The target is a helix-turn-helix transcriptional regulator from Terriglobia, possibly a single domain of it.

Target sequence: MTVPIQRDIYPNLKLRIYTSGLRQNRMAKMLGIDEAHLSKIINGFREPSEDLRARIAELLHCDSAWLFHKVFVTEESPVMDSELRPPSK

Starting nanobody, numbered sequentially like the target: QVQLQESGGGLVQAGGSLRLSCAASGRTEDLNYMGWFRQAPGKEREFVTAIELSGGLTNYADSVKGRFTISRDNAKNTAYLQMNSLKPEDTAVYYCAGFRLIFSGSDGLTKYWGQGTQVTVSS

Predicted starting complex, target first:
Amino acid sequence: MTVPIQRDIYPNLKLRIYTSGLRQNRMAKMLGIDEAHLSKIINGFREPSEDLRARIAELLHCDSAWLFHKVFVTEESPVMDSELRPPSK
Amino acid sequence: QVQLQESGGGLVQAGGSLRLSCAASGRTEDLNYMGWFRQAPGKEREFVTAIELSGGLTNYADSVKGRFTISRDNAKNTAYLQMNSLKPEDTAVYYCAGFRLIFSGSDGLTKYWGQGTQVTVSS
């Protein structure tokens, strides 16, 4: 059973947060959201409001347009992905 | 498996310039980003800059913005750090970094590090 997953992701946001040294539980507390909400934003499963984008950008001392630059992805089911290889390899 | 090799470090006087290079080898197609971190004695390793390899988007720490420029040559799998208007507080070991960010339904960031190159800025 497989379903393609199509969504916008924010790769610059994920990079900046994961290299910031700021723990996600503390970041979520400073933003007034729970950790699960923050995690979904980081991974492209939830869109932040304009106000939340501005607060994240201020917290990270980063340009908001850069942080929330979108990349559209289509991902295949992960059930078989660990063995994916080119067929003629 | 990605290997990173830095070069270009050294001693320079304040106000001077230096250019660092980082050559990537191995499974370089797996990288989304390359960048630089630095570590001064007794301090934690800190982010300096990164470049997104396919689109060229850059990010800089506030302390280096306007003085440092990251670039890349994808044909050579090499990232460059042009460091201008150097200050004694820029003194550190500079580490090249490569990143693979994964969004496939689970969190993931694979980090690859070079061995570091010393930059010393004298007053």

All structures and binding effects here are predictions from modelled interfaces, not measurements.

## Round 1: positions 57 and 107

L57→M + D107→I presumably leaves binding on par with the baseline, which is the starting design. In CDR2, residue 57 moves from target H69 to W66. In CDR3, residue 107 trades a hydrogen bond to target Y18 for side-chain contact with I9 and K14 and backbone bonds to K14 and N43. The binder repositions and loses contacts elsewhere, which may cancel the gains.

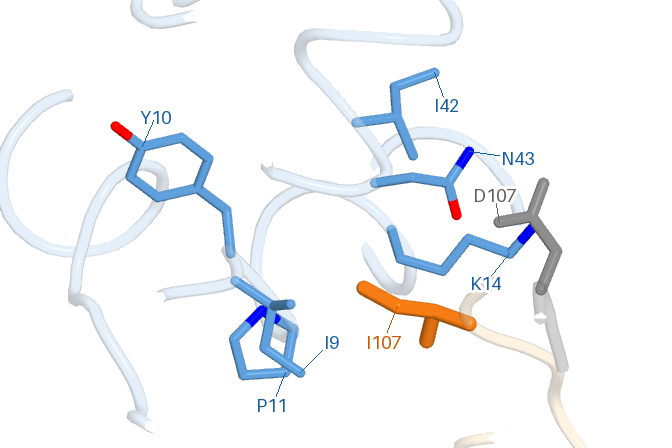
D107→I near target I9, K14 and N43, old binder overlaid on the new pose, with the old side chain gray, the new one orange and target residues blue. Here and below, any dashes link polar atoms that lie close in one sampled model; some don't hold up in repeat predictions, and the text doesn't count them.

## Round 2: positions 33 and 99

With Y33→A + F99→R, predicted binding weakens. Y33 in CDR1 had hydrogen-bonded to target N12 and touched L15, while F99 in CDR3 covered L15 and T19. The variant has no reliable placement, but removing both rings from this largely nonpolar helix face is a plausible cause.

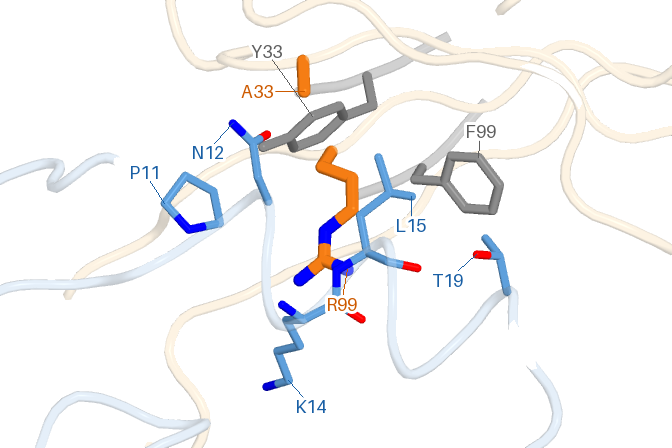
Y33→A + F99→R near target N12, L15 and T19.

## Round 3: positions 57 and 58

Bottom line on L57→F + T58→M: predicted binding is about unchanged. Originally, L57 touches target H69 and the T58 backbone bonds to W66. The variant's position is uncertain, so I can't say whether those contacts survive.

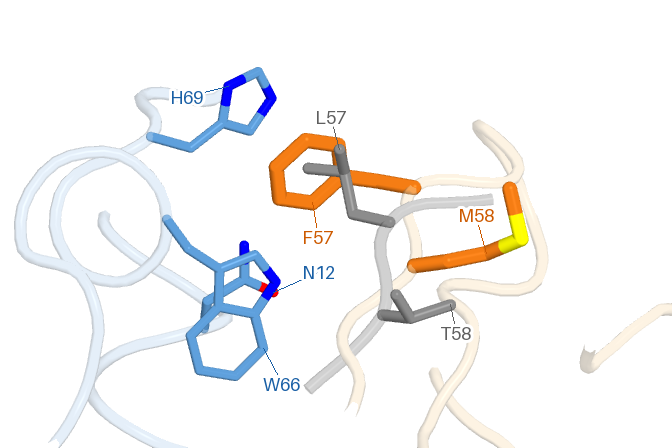
L57→F + T58→M near target W66 and H69.

## Round 4: positions 104 and 106

All told, the S104→P + S106→T variant is expected to bind much like the baseline. In CDR3, proline gives up a backbone bond to target E75 and leans on F45. Residue 106 goes from grazing target K14 to resting against Y18. It looks like an even trade.

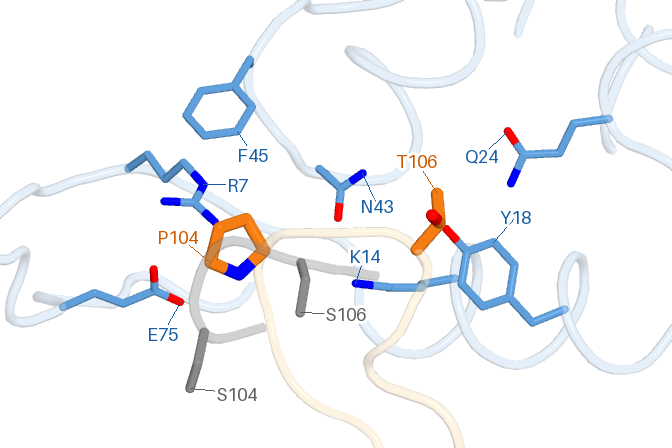
S104→P + S106→T near target Y18, F45 and E75, old binder overlaid on the new pose.

## Round 5: positions 33 and 108

What happens with Y33→K + G108→L is that predicted binding goes down. Lysine replaces the ring that met target N12 and L15, and leucine adds bulk where CDR3 only brushed K14. Either could hurt, and there is no dependable model to separate them.

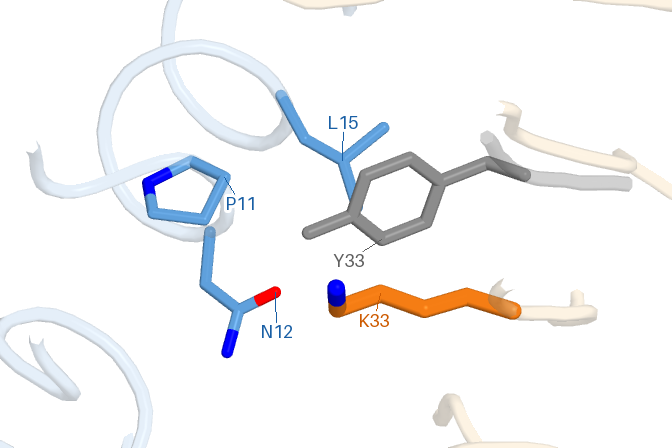
Y33→K near target P11, N12 and L15.

## Round 6: positions 58 and 105

T58→V + G105→I against the baseline is a predicted tie. T58 had bonded to target W66 through its backbone, and G105 in CDR3 only skimmed R7 and F45. The variant can't be placed with confidence, leaving the tie unexplained.

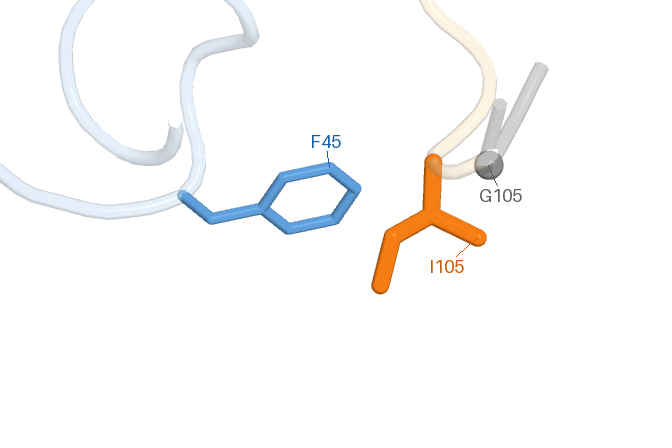
G105→I near target F45.

## Round 7: positions 57 and 105

L57→S + G105→R presumably makes the binder superior to the baseline. Serine swaps contact with target H69 for a hydrogen bond to W66, and arginine reaches target P78, well beyond glycine's range. Nearby, binder D107 gains contact with target N43, and the G108 backbone bonds to K14. Either edit could be responsible, and both enter the baseline.

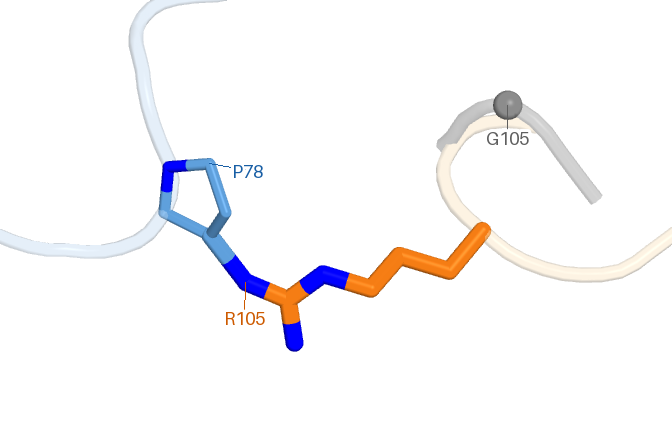
G105→R near target P78, old binder overlaid on the new pose.

## Round 8: positions 52 and 107

With E52→R + D107→L, predicted binding improves. E52 in CDR2 had no consistent partner, whereas arginine forms a salt bridge with target D81. D107 had been bonding to target S39 and N43. In the repositioned complex, leucine lies against I9 and K14, with backbone bonds to K14 and N43.

Isoleucine made the same contacts in round 1 without a net gain, which hints that the charge reversal matters, though nothing isolates it. Both edits carry forward.

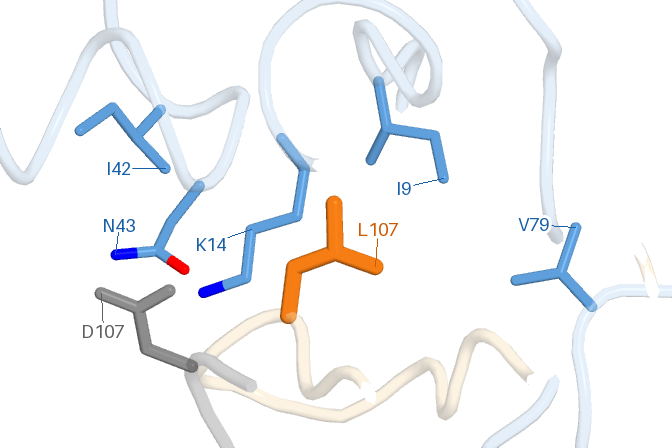
D107→L near target I9, K14 and N43, old binder overlaid on the new pose.

## Round 9: positions 99 and 109

Bottom line on F99→L + L109→I: much poorer predicted binding. F99 had spanned target L15, Y18 and T19, but leucine hardly reaches L15. Residue 109 in CDR3 keeps target Y18 and loses K14 and L15. Both edits preserve hydrophobicity, so this helix face seems to need particular sizes and shapes.

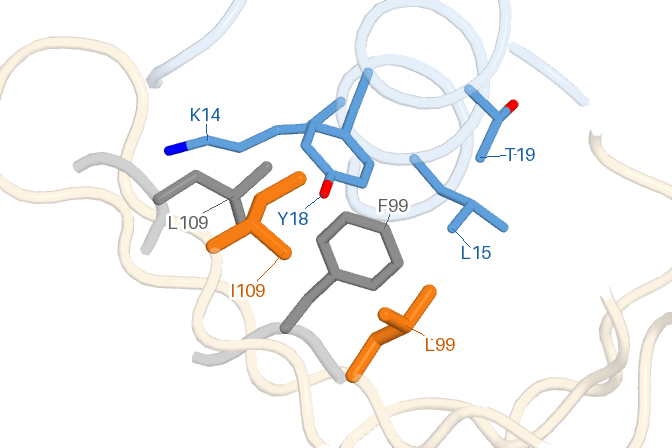
F99→L + L109→I near target K14, L15, Y18 and T19.

## Round 10: positions 101 and 102

All told, the L101→Y + I102→S variant is predicted to bind far more weakly. In CDR3, tyrosine still meets target P11 and K14, adding a bond to the P11 backbone and contact with E83. But it loses L101's side-chain contact and backbone pairing with target V79, and serine drops I102's contact with P78. The binder shifts, and its looser hold on this stretch may explain the fall.

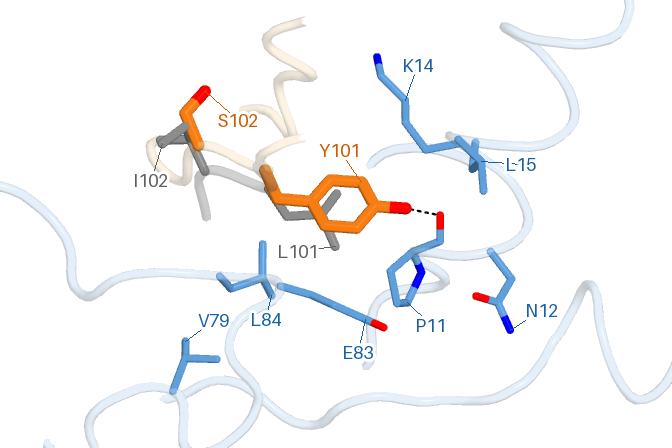
L101→Y + I102→S near target P11, K14, V79 and E83.

## Round 11: positions 33 and 106

What happens with Y33→Q + S106→R is that predicted binding drops sharply. Y33 had hydrogen-bonded to target P11 and N12 while covering L15, and S106 only grazed N43. No trustworthy pose emerges. Glutamine can hydrogen-bond but lacks a flat ring, though the bulky arginine could also be at fault.

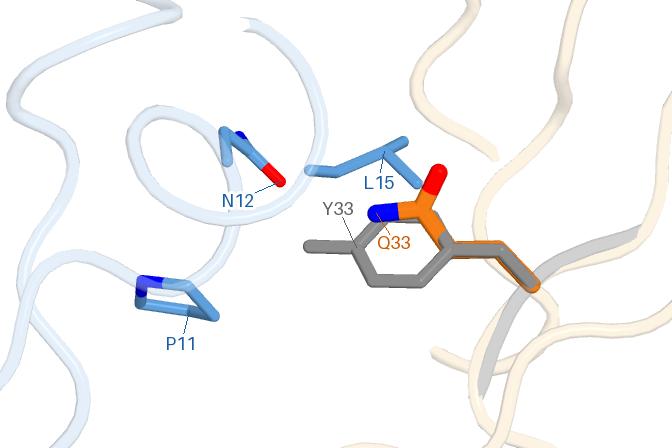
Y33→Q near target P11, N12 and L15, with the variant overlaid on the earlier pose.

## Round 12: positions 57 and 102

S57→R + I102→V against the baseline gives the baseline a large predicted advantage. Arginine replaces the small serine bonded to target W66, and valine shortens the side chain touching P78. With the variant's placement unresolved, either remains a suspect.

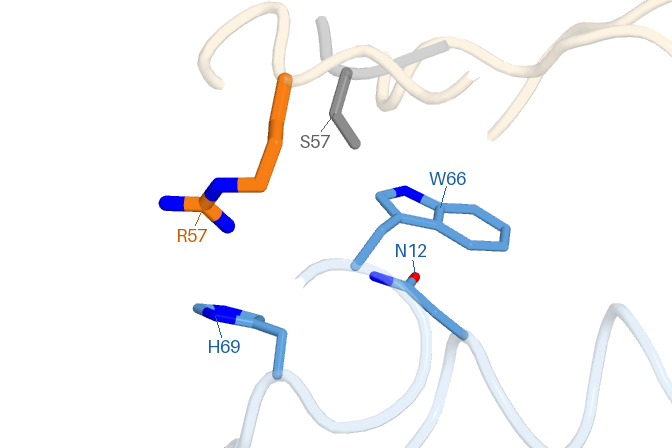
S57→R near target N12, W66 and H69.

## Round 13: positions 32 and 57

N32→F + S57→R presumably makes the binder far inferior to the baseline. Phenylalanine can't reproduce the hydrogen bond from N32 in CDR1 to the target's V79 backbone, and again no pose is convincing. S57→R is shared with round 12, suggesting that a long, positive side chain is unwelcome beside target W66.

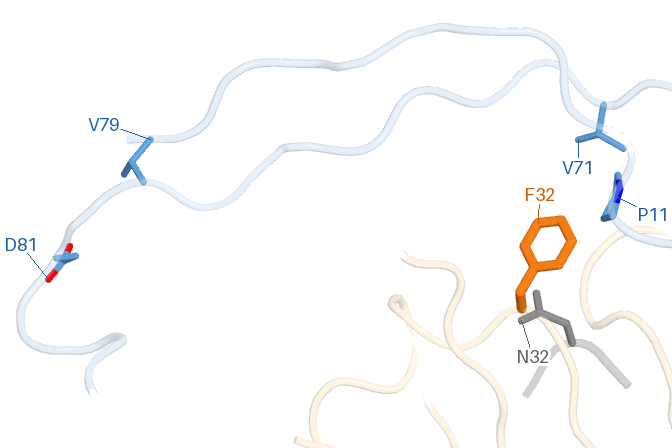
N32→F near target P11, V79 and D81.

## Round 14: positions 33 and 58

With Y33→F + T58→A, predicted binding holds steady. Phenylalanine loses tyrosine's hydrogen bonds but sits against target P11, N12 and L15, while residue 58 remains marginal at W66. Since the variants with alanine, lysine or glutamine at 33 all did worse, the ring probably matters more than the hydroxyl. Binder R52 also loses its salt bridge without an evident net cost.

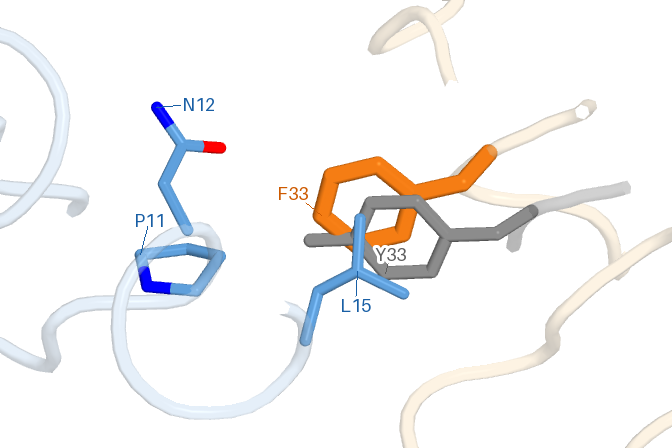
Y33→F near target P11, N12 and L15.

## Round 15: positions 57 and 107

Bottom line on S57→D + L107→G: predicted binding is essentially unaffected. Aspartate keeps the bond to target W66 and adds one to N12. Glycine loses side-chain contact with target I9 and K14, yet keeps the backbone bonds to K14 and N43 as the binder resettles. Those bonds may be what counts at 107, or gains elsewhere may compensate. The round 8 design remains the baseline.

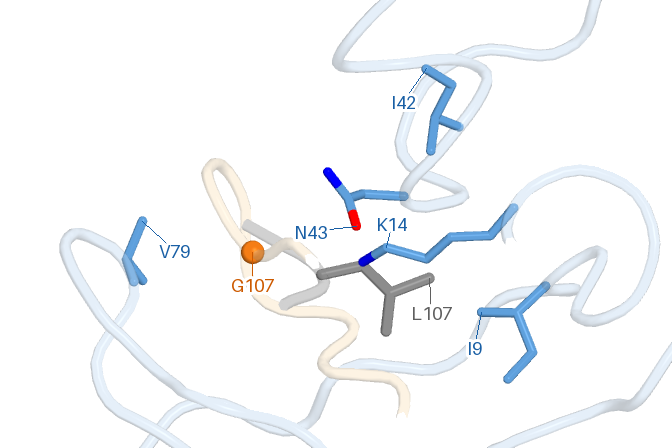
L107→G near target I9, K14 and N43.

## Round 16: positions 58 and 59

All told, the T58→L + N59→W variant is expected to bind much more weakly. Residue 58 loses its faint contact with target W66. N59 in CDR2 had rested on W66, and tryptophan also reaches L15, R16 and T19. Meanwhile, framework F37 loses target T19 and binder I102 loses P78. The large ring may disturb the fit, but the contacts don't clearly account for so steep a drop.

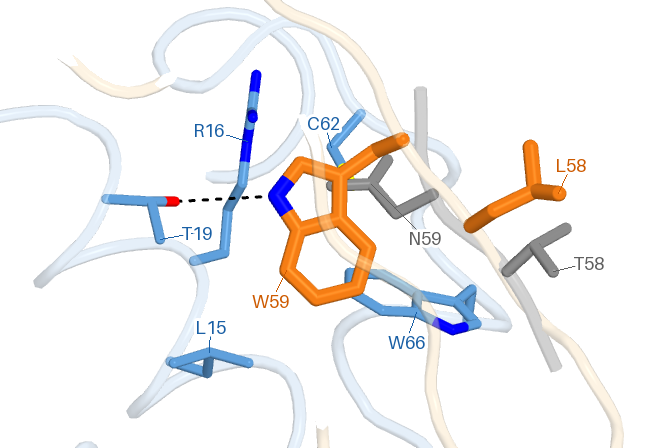
T58→L + N59→W near target L15, R16, T19 and W66.

## Round 17: positions 103 and 106

What happens with F103→V + S106→D is that predicted binding goes up. In CDR3, valine keeps target V73 and E75 but gives up F103's contacts with I5, R7 and I9 and its backbone bond to S77. Aspartate turns a glancing contact with target N43 into a hydrogen bond. That bond or an easier fit for the loop might help, though the contacts alone don't explain the gain. Both edits are kept.

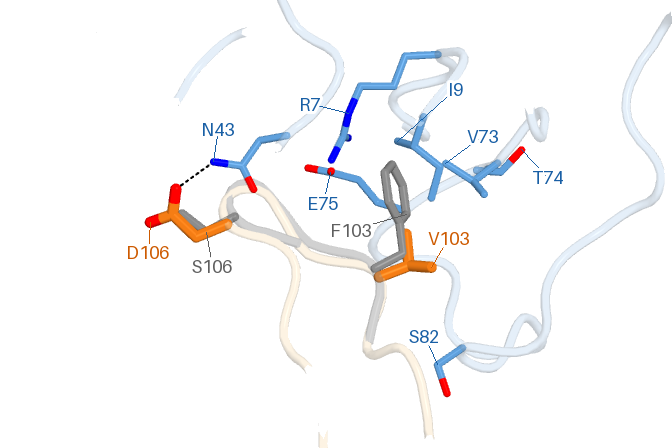
F103→V + S106→D near target R7, I9, N43, V73 and E75.

## The resulting design

The best design combines E52→R + L57→S + F103→V + G105→R + S106→D + D107→L. It is predicted to bind far better than the start, with a confidently modelled interface.

Final sequence: QVQLQESGGGLVQAGGSLRLSCAASGRTEDLNYMGWFRQAPGKEREFVTAIRLSGGSTNYADSVKGRFTISRDNAKNTAYLQMNSLKPEDTAVYYCAGFRLIVSRDLGLTKYWGQGTQVTVSS

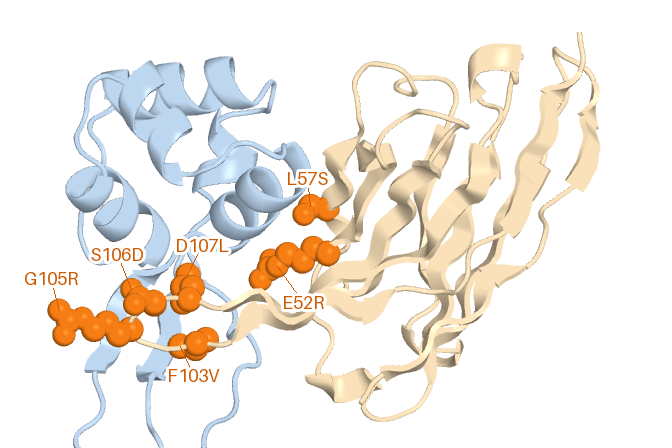
The final complex, target pale blue and binder pale orange, with side chains that differ from the start as orange spheres.

## What this target wants

The predictions favor close-fitting hydrophobic cover over the target helix bearing L15, Y18 and T19. That means an aromatic ring at binder 33, phenylalanine at 99 and leucine at 109, supported by framework F37, F47 and W113.

Around that patch, they favor serine or aspartate at binder 57 to bond with target W66, and a CDR3 backbone at 107 that meets K14 and N43. Valine at binder 103 lies against target V73 and E75, arginine at 105 ends up on F45, and aspartate at 106 bonds to N43. Arginine at binder 52 arrived with a gain, but its salt bridge is not among the final contacts.

The predictions argue against losing the rings at binder 33 or 99, putting arginine at 57 or tryptophan at 59, and replacing L101 and I102 with more polar residues. Because every edit came with a partner, these single-position preferences are inferences.